The target is a helix-turn-helix transcriptional regulator from Bifidobacteriaceae.

Target sequence: MTTATISPKVAAQAESVSLQDIVTRNMKVAMTLRNVKQKDLANALGVDRSSISQKMTRRVAWSLEDIEKASDFFHVKPEALVAGHGFEPWTSGL

Starting nanobody, numbered sequentially along the chain: QLQLVESGGGLVQAGGSLRLSCTASGSTWLMGWFRQGPGKEREFVAYIFIERGSTYYADSVKGRFTISRDNAKNTLYLQMNSLKSEDTAVYYCAAVDLHDRNGEFVWGKGTRVTVSS

Backbone model:
């Protein structure tokens, strides 16, 4: 995976797992579990298909509106889409 | 590369039971079972989040199937009870690598389950 281009002020220091990476992963997992295609998600979010592709490849960031609409579409709370490991955080040393 | 090896498929009469197993070669964040019946798209059956143990089931299998995991053995189980002919499918173990950032599922080769009337 090539490094995604992100907003310069927030993302300039992000070689670690970012919130945008977490949302992308959760979106892809949700799509696979529900057999949802990018075109269906695009329709649900009110964006064109190329915009979804760019978000999925981390060329464009997910907005808060995207997260709200996606959470409604998947019938989950918004925190499920932004949770690092689905409320199963990495526990070092435990 | 994370690898998944399924076992436990076979022929069983309707109303019977079968237990599927899937062993992962590495650490996982999410594991689950999918199935693909003849002429159908692959569909999700059940999944489990490894850290919390939270489970989720397709409506068609709720109350009949139980997903569980032995963390020490890195092994996922699917206990299938009250089997119906509609459950006939190739069952695939699927997982997301603990370190994967892209939400990409890794898939096993599948194990066939045939439910006879």
């Amino acid at each position: 995976m090539t490094t995604a281009t992100i907003s310069p002020k927030v993302a300039a220091q992000a070689e670690s797992v970012s919130l945008q990476d977490i949302v992308t992963r959760n979106m892809k997992v949700a799509m696979t579990l529900r057999n949802v295609k990018q075109k269906d998600l695009a329709n649900a979010l009110g964006v064109d298909r190329s915009s979804i592709s760019q978000k999925m490849t981390r060329r464009v960031a997910w907005s808060l509106e995207d997260i709200e609409k996606a959470s409604d579409f998947f019938h989950v709370k918004p925190e499920a889409l932004v949770a690092g490991h689905g409320f199963e955080p990495w526990t070092s040393g435990l | 590369q994370l690898q998944l090896v399924e076992s436990g498929g076979g022929l069983v009469q309707a109303g019977g039971s079968l237990r599927l197993s899937c062993t992962a070669s590495g650490s996982t964040w999410l594991m689950g079972w999918f199935r693909q019946g003849p002429g159908k798209e692959r569909e999700f059956v059940a999944y489990i989040f490894i850290e919390r143990g939270s489970t989720y089931y397709a409506d068609s299998v709720k109350g009949r199937f139980t997903i569980s995991r032995d963390n020490a053995k890195n092994t996922l189980y699917l206990q299938m009870n009250s089997l119906k002919s509609e459950d006939t499918a190739v069952y695939y173990c699927a997982a997301v690598d603990l370190h994967d950032r892209n939400g990409e599922f890794v898939w096993g080769k599948g194990t066939r389950v045939t439910v006879s009337s």

All structures here were computed, and each effect on binding reflects a prediction model's assessment of the interface, with nothing measured.

The first design, Glu51→Arg + Arg101→Thr, left computed binding about unchanged. The binder's Arg51 gained a hydrogen bond to target His85, and Thr101 made a backbone hydrogen bond to target Arg58, which the arginine had only grazed. The salt bridge from binder Glu104 to target Lys28 was lost, perhaps cancelling those gains, and the starting nanobody remained the running best.

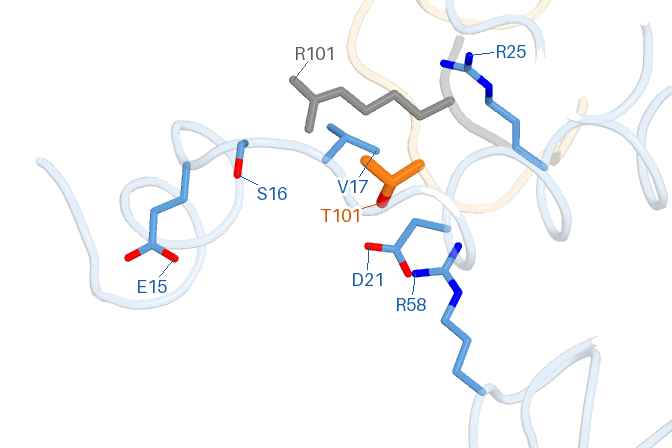
Arg101→Thr near target Asp21, Arg25 and Arg58, with the old side chain gray, the new one orange and target residues blue. Each close-up shows one of several predicted models, with close polar atoms joined by dashes; the description keeps to bonds found in a majority of the models.

With Arg101→Asn + Phe105→Leu, predicted affinity decreased sharply. Phe105, in the binder's CDR3 loop, had rested on Val29 and Thr32 of a target helix, a surface that leucine may cover less well. The model could not place this variant reliably, so neither substitution could be singled out.

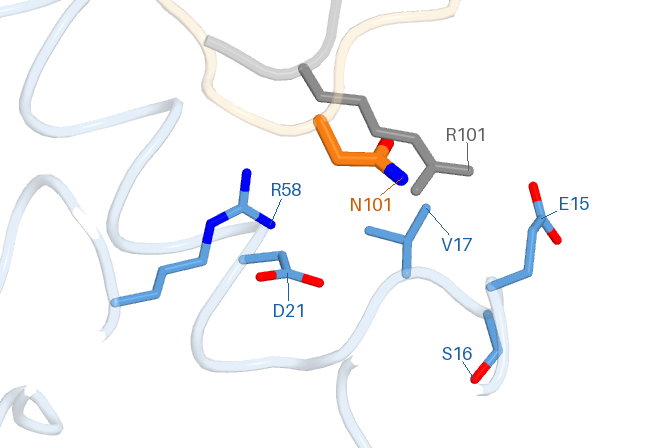
Arg101→Asn beside target Glu15, Asp21 and Arg58.

Phe49→Arg + Gly103→Glu was predicted to be damaging. Binder Phe49 had lain against target Glu88, while Gly103 skimmed target Arg25, Lys28 and Val29. Both new charges looked complementary to their surroundings, yet no dependable pose emerged. Losing a ring or a flexible glycine may have outweighed any attraction.

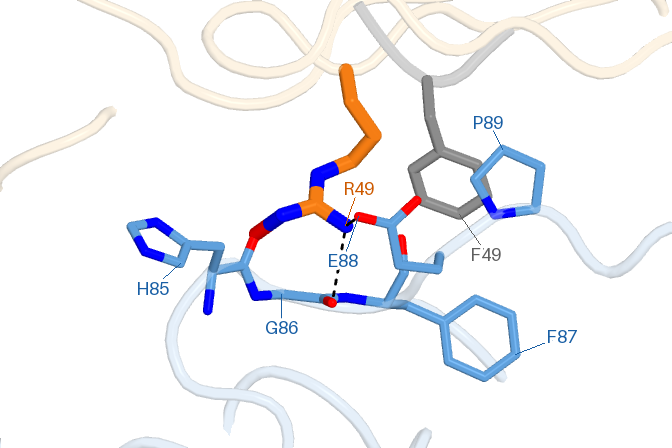
Phe49→Arg with the target stretch from His85 to Pro89.

Computed binding went down with Glu51→Tyr + Glu104→Gln. Glu51 had no stable partner, but Glu104 had paired with target Lys28, and a neutral amide cannot form that salt bridge. This was a plausible cause, though the variant's placement was too uncertain to confirm it.

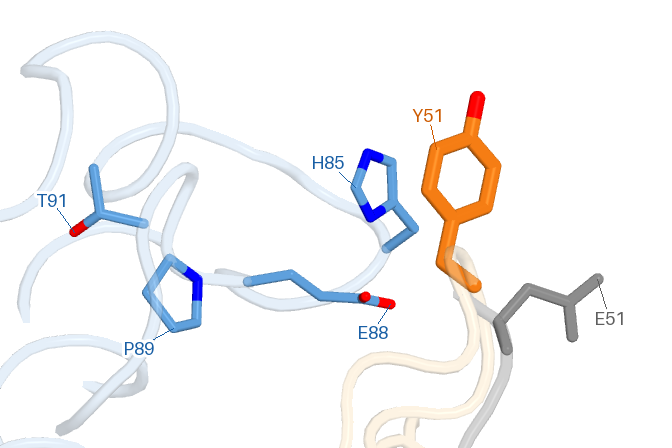
Glu51→Tyr near target His85, Glu88 and Pro89.

Arg52→His, in CDR2, increased predicted affinity and became the running best. The arginine had only brushed target Glu88, whereas the histidine packed against target His85 and hydrogen-bonded to its backbone. Binder Trp29 also gained a hydrogen bond to the backbone of target Gly84, and Asp100 a backbone hydrogen bond to target Arg25. A compact polar ring probably suited this target loop better than a long, mobile side chain.

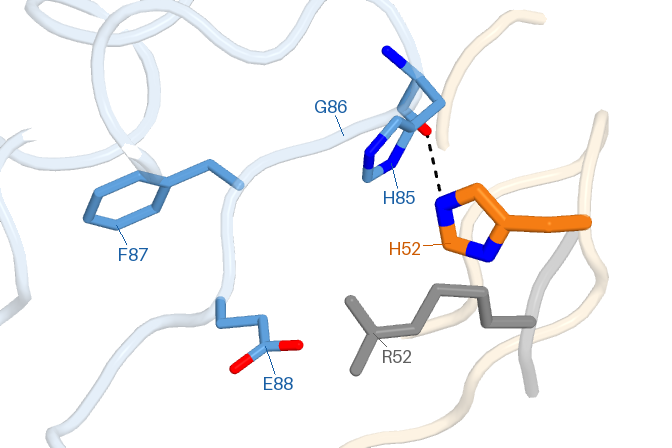
Arg52→His alongside target His85, Gly86, Phe87 and Glu88.

On the His52 background, Glu51→Ser + Phe105→Met was expected to be a much weaker binder. Glu51 had made only glancing contact with target His85, so the likelier cost was exchanging the flat ring on target Val29 and Thr32 for a flexible chain. There was no trustworthy pose to check this against.

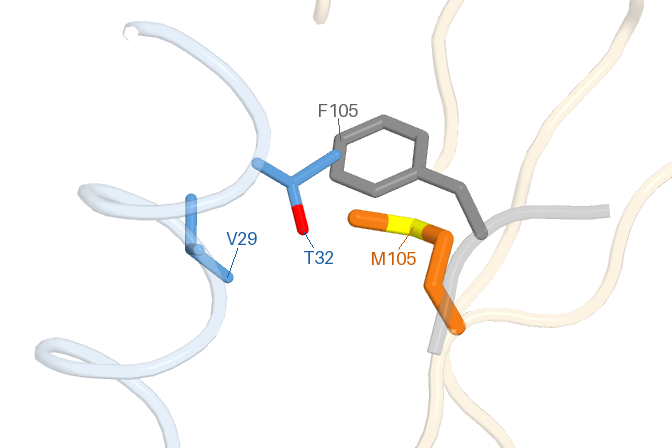
Phe105→Met with target Val29 and Thr32.

Arg101→Pro made the nanobody less likely to bind, by the model. In the running best, Arg101 packed against target Asp21 and made a backbone hydrogen bond to target Arg58. Proline, which has no amide hydrogen and restricts the backbone, only grazed them. The hydrogen bonds from binder Trp29 and Asp100 disappeared too.

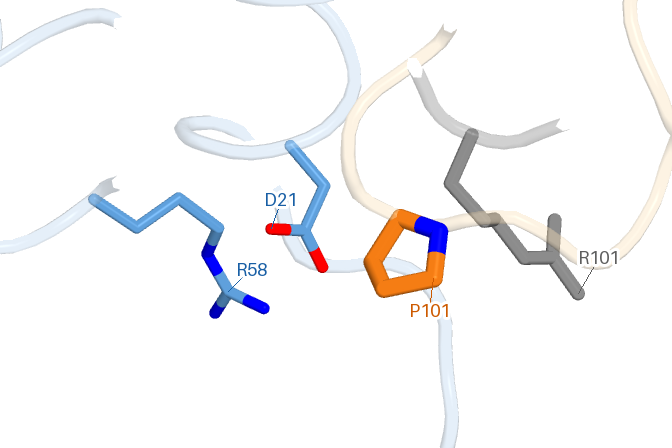
Arg101→Pro with target Asp21 and Arg58.

Predicted affinity also decreased with Arg101→Lys. Lysine kept the backbone bond to target Arg58 and even formed a salt bridge with target Asp21, while binder Trp29 lost its bond to target Gly84. The contacts did not clearly explain the result, although exposed salt bridges often contribute little.

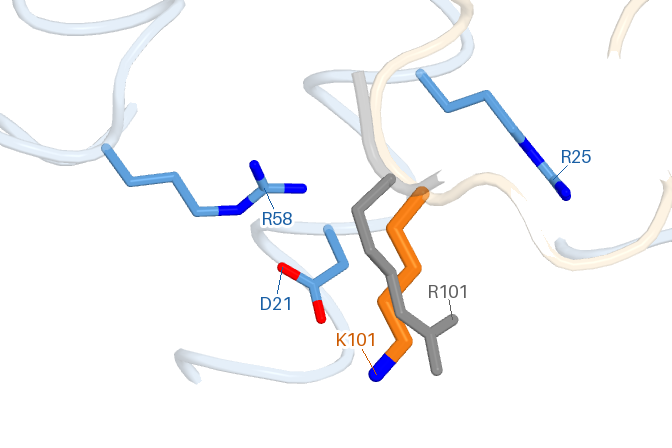
Arg101→Lys among target Asp21, Arg25 and Arg58.

Tyr56→Trp + Phe105→Lys sent computed binding far down. Binder Tyr56 had leaned on target Glu88 and Pro89, and Phe105 on the helix, so both sides of the site were altered and no convincing pose remained. A charge beside target Val29 was probably costly, though the bulkier tryptophan may have contributed.

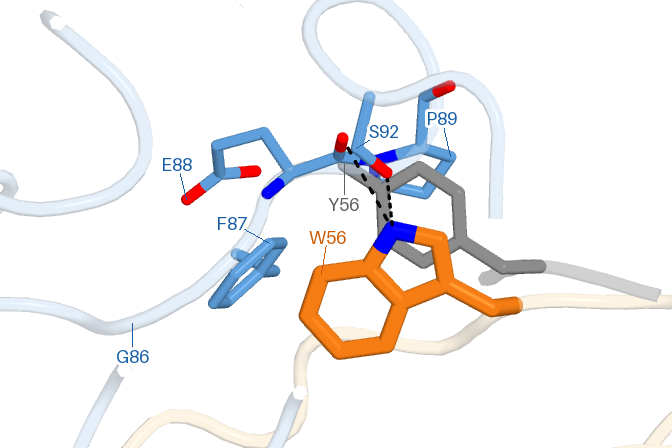
Tyr56→Trp near target Phe87, Glu88 and Pro89.

The design Tyr47→Phe + Glu51→Asp was predicted to be severely damaging. The binder's framework residue Tyr47 had spanned target Leu33 and Pro89, linking helix and loop, while Glu51 sat at the edge near target His85. Why removing a hydroxyl and shortening an acid cost so much was unclear, since the variant could not be positioned with confidence.

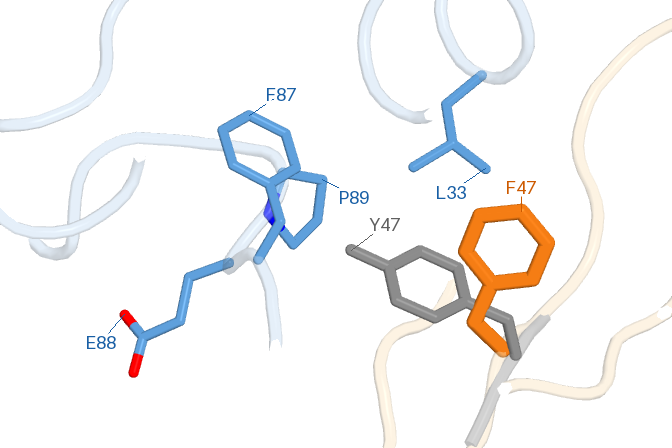
Tyr47→Phe, laid onto the earlier design's pose, with target Leu33, Phe87, Glu88 and Pro89.

Trp29→Asn + Asp100→His produced a large decrease in predicted affinity. Trp29, in CDR1, had touched target Arg25, Val29 and Gly86 and bonded to the Gly84 backbone, but asparagine held no lasting contact. His100 lacked the aspartate's backbone bond to target Arg25. The binder shifted, picking up other contacts but pulling His52 off target His85, which suggested that one or both original residues helped set its orientation.

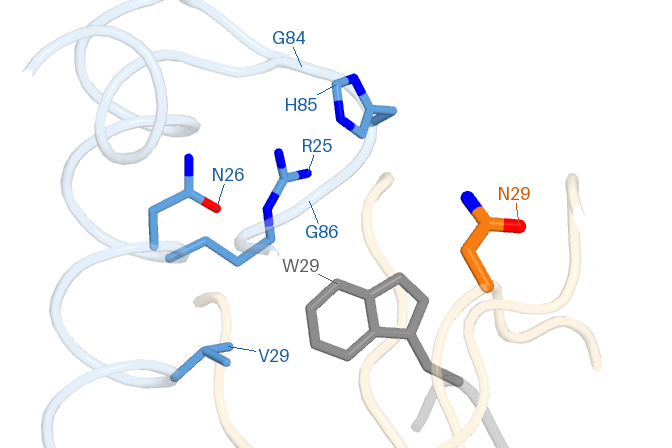
Trp29→Asn with target Arg25, Val29, Gly84 and Gly86.

By the model, Gly103→Pro + Phe105→Leu was far less likely to bind. Both positions had faced the target helix around Val29. With no reliable new pose, the explanation remained an inference: proline may have distorted CDR3, and leucine may have covered less of target Val29 and Thr32.

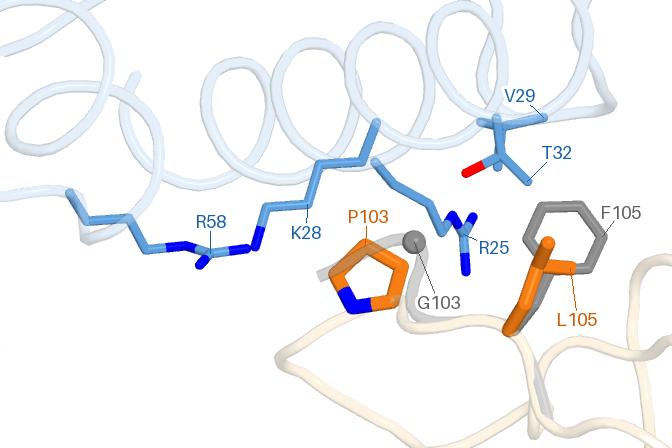
Gly103→Pro + Phe105→Leu, laid onto the earlier design's pose, near target Arg25, Lys28, Val29 and Thr32.

His52→Ser + Tyr56→Val was expected to be a weaker binder. Serine lost both of the histidine's interactions with target His85, and valine touched target Leu94 instead of Glu88 and Pro89. Binder Phe49 took up contact with those last two residues, but apparently could not compensate for the two missing rings.

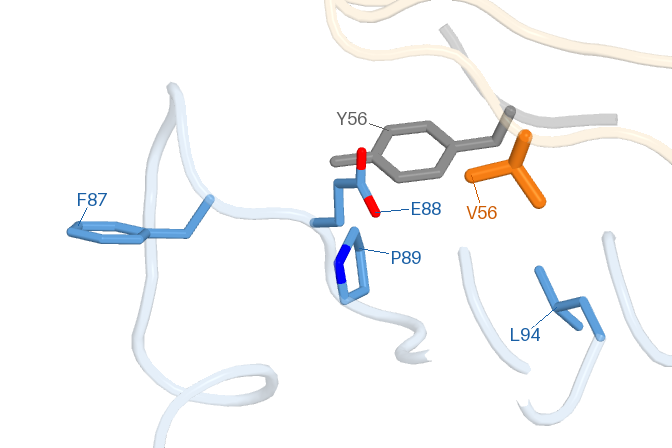
Tyr56→Val with target Glu88, Pro89 and Leu94.

Computed binding fell steeply with Glu51→Lys + Phe105→Met. Methionine retained the contact with target Thr32 but not Val29, and Lys51 found no regular partner. Hydrogen bonds from binder Trp29, His52 and Asp100 were also lost. This fitted the idea that the phenyl ring was needed to span both helix residues, without isolating its effect.

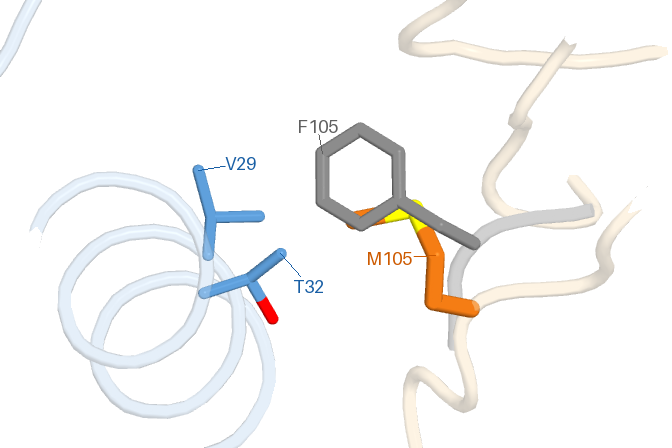
Phe105→Met beside target Val29 and Thr32.

Phe49→Tyr + Arg101→Pro was predicted to be advantageous, and both joined His52 in the running best. Tyr49 preserved the packing on target Gly86 and Phe87 and added a hydrogen bond to the Phe87 backbone, while Pro101 lay against target Asp21 and Arg58. Backbone hydrogen bonds appeared from binder Arg42 to target Asn35 and from Leu98 to target Arg25, as bonds from Trp29, Glu41 and Asp100 vanished. Because the proline alone had lowered predicted affinity, the tyrosine hydroxyl most likely made the difference.

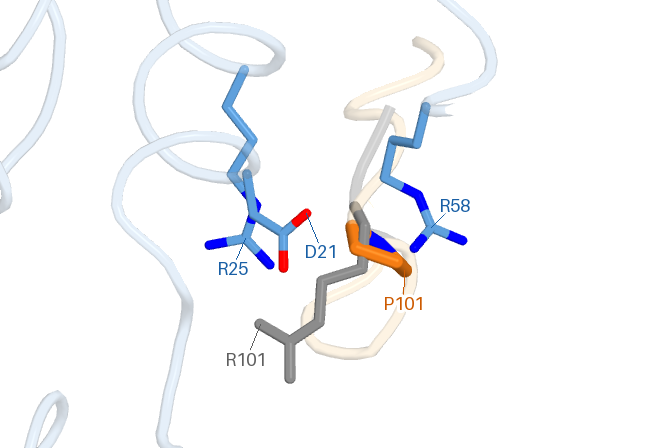
Arg101→Pro, with the old binder laid onto the new pose, near target Asp21, Arg25 and Arg58.

Adding Val96→Ile + Glu104→Asp raised computed binding, and this design became the running best. Ile96 just reached target Val29, where valine had made no consistent contact, and Asp104 kept the salt bridge to target Lys28 on a shorter side chain. Binder Trp29 stopped packing against Val29. These small differences did not clearly account for the gain or assign it to either substitution.

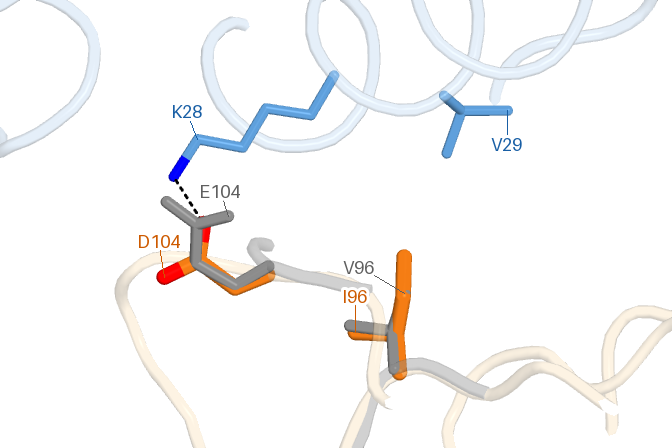
Val96→Ile + Glu104→Asp with target Lys28 and Val29.

From there, Tyr49→Met + Asp100→Glu decreased predicted affinity greatly. Methionine settled on target His85 and Gly86 without the bond to Phe87, and binder His52 lost its bond to the His85 backbone. Position 100 only skirted target Arg25 before and after, so the contacts pointed toward the missing tyrosine.

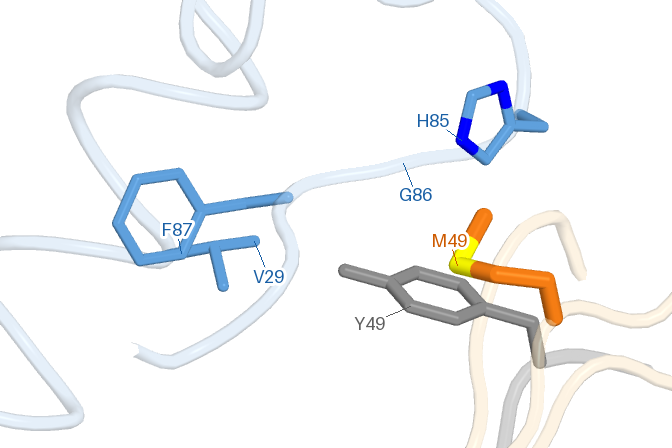
Tyr49→Met near target His85, Gly86 and Phe87.

Tyr49→Thr + Pro101→Thr was expected to be a far weaker binder. Thr49 hydrogen-bonded to target Glu88 in place of the Phe87 backbone, and Thr101 gave up the packing on target Arg58. The nanobody moved, breaking the bonds from its Arg42 and His52, and the contacts it gained elsewhere apparently did not make up for this.

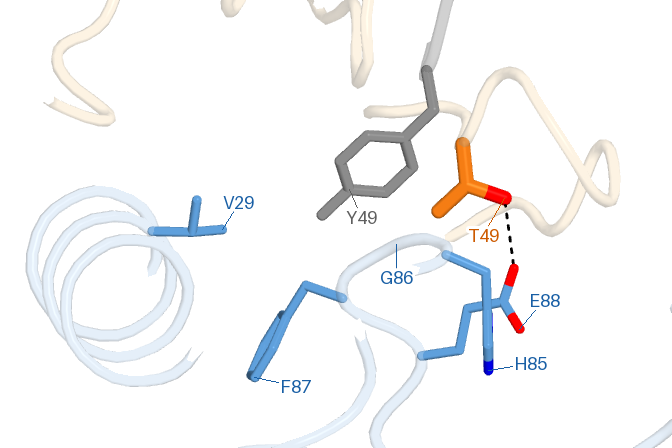
Tyr49→Thr with target Gly86, Phe87 and Glu88.

The best design overall carried Phe49→Tyr + Arg52→His + Val96→Ile + Arg101→Pro + Glu104→Asp. It was predicted to bind far better than the starting nanobody, with moderate confidence in the modelled interface.

Final sequence: QLQLVESGGGLVQAGGSLRLSCTASGSTWLMGWFRQGPGKEREFVAYIYIEHGSTYYADSVKGRFTISRDNAKNTLYLQMNSLKSEDTAVYYCAAIDLHDPNGDFVWGKGTRVTVSS

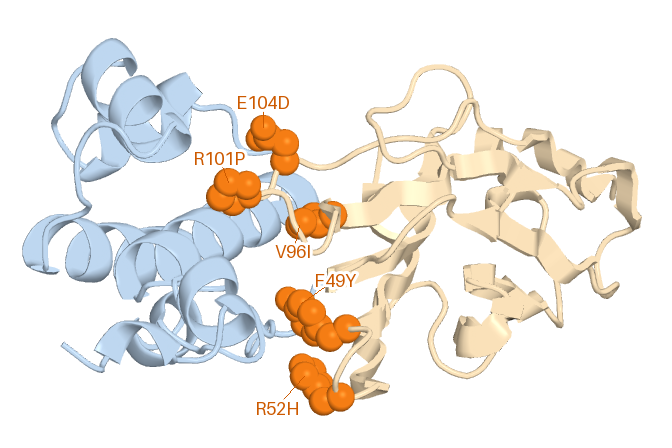
The whole final complex, with the target pale blue, the binder pale orange and side chains that differ from the start as orange spheres.

The predictions favored a binder that held two parts of this target together. On the target loop from His85 to Pro89, they preferred rings that could both pack and hydrogen-bond: binder His52 at His85, Tyr49 and Tyr47 at the Phe87 backbone, and Tyr56 at Glu88 and Pro89. The evidence was cleanest for His52, followed by Tyr49.

On the target helix, they favored hydrophobic cover of Val29, Thr32 and Leu33 by binder Phe105, supported by the untested Leu30, Phe34, Phe44 and Trp107. Binder Trp29 bridged helix and loop, an acid at position 104 paired with target Lys28, and Ile96 and Pro101 were accepted as members of favorable pairs.

The changes to avoid were those that stripped rings from binder positions 29, 49, 52, 56 or 105, or replaced Gly103, although each of these was tried only alongside another substitution. Every design lacking Phe105 had much lower computed binding. A new salt bridge or hydrogen bond was not enough by itself to raise predicted affinity, particularly when the binder's hold on target His85 was loosened.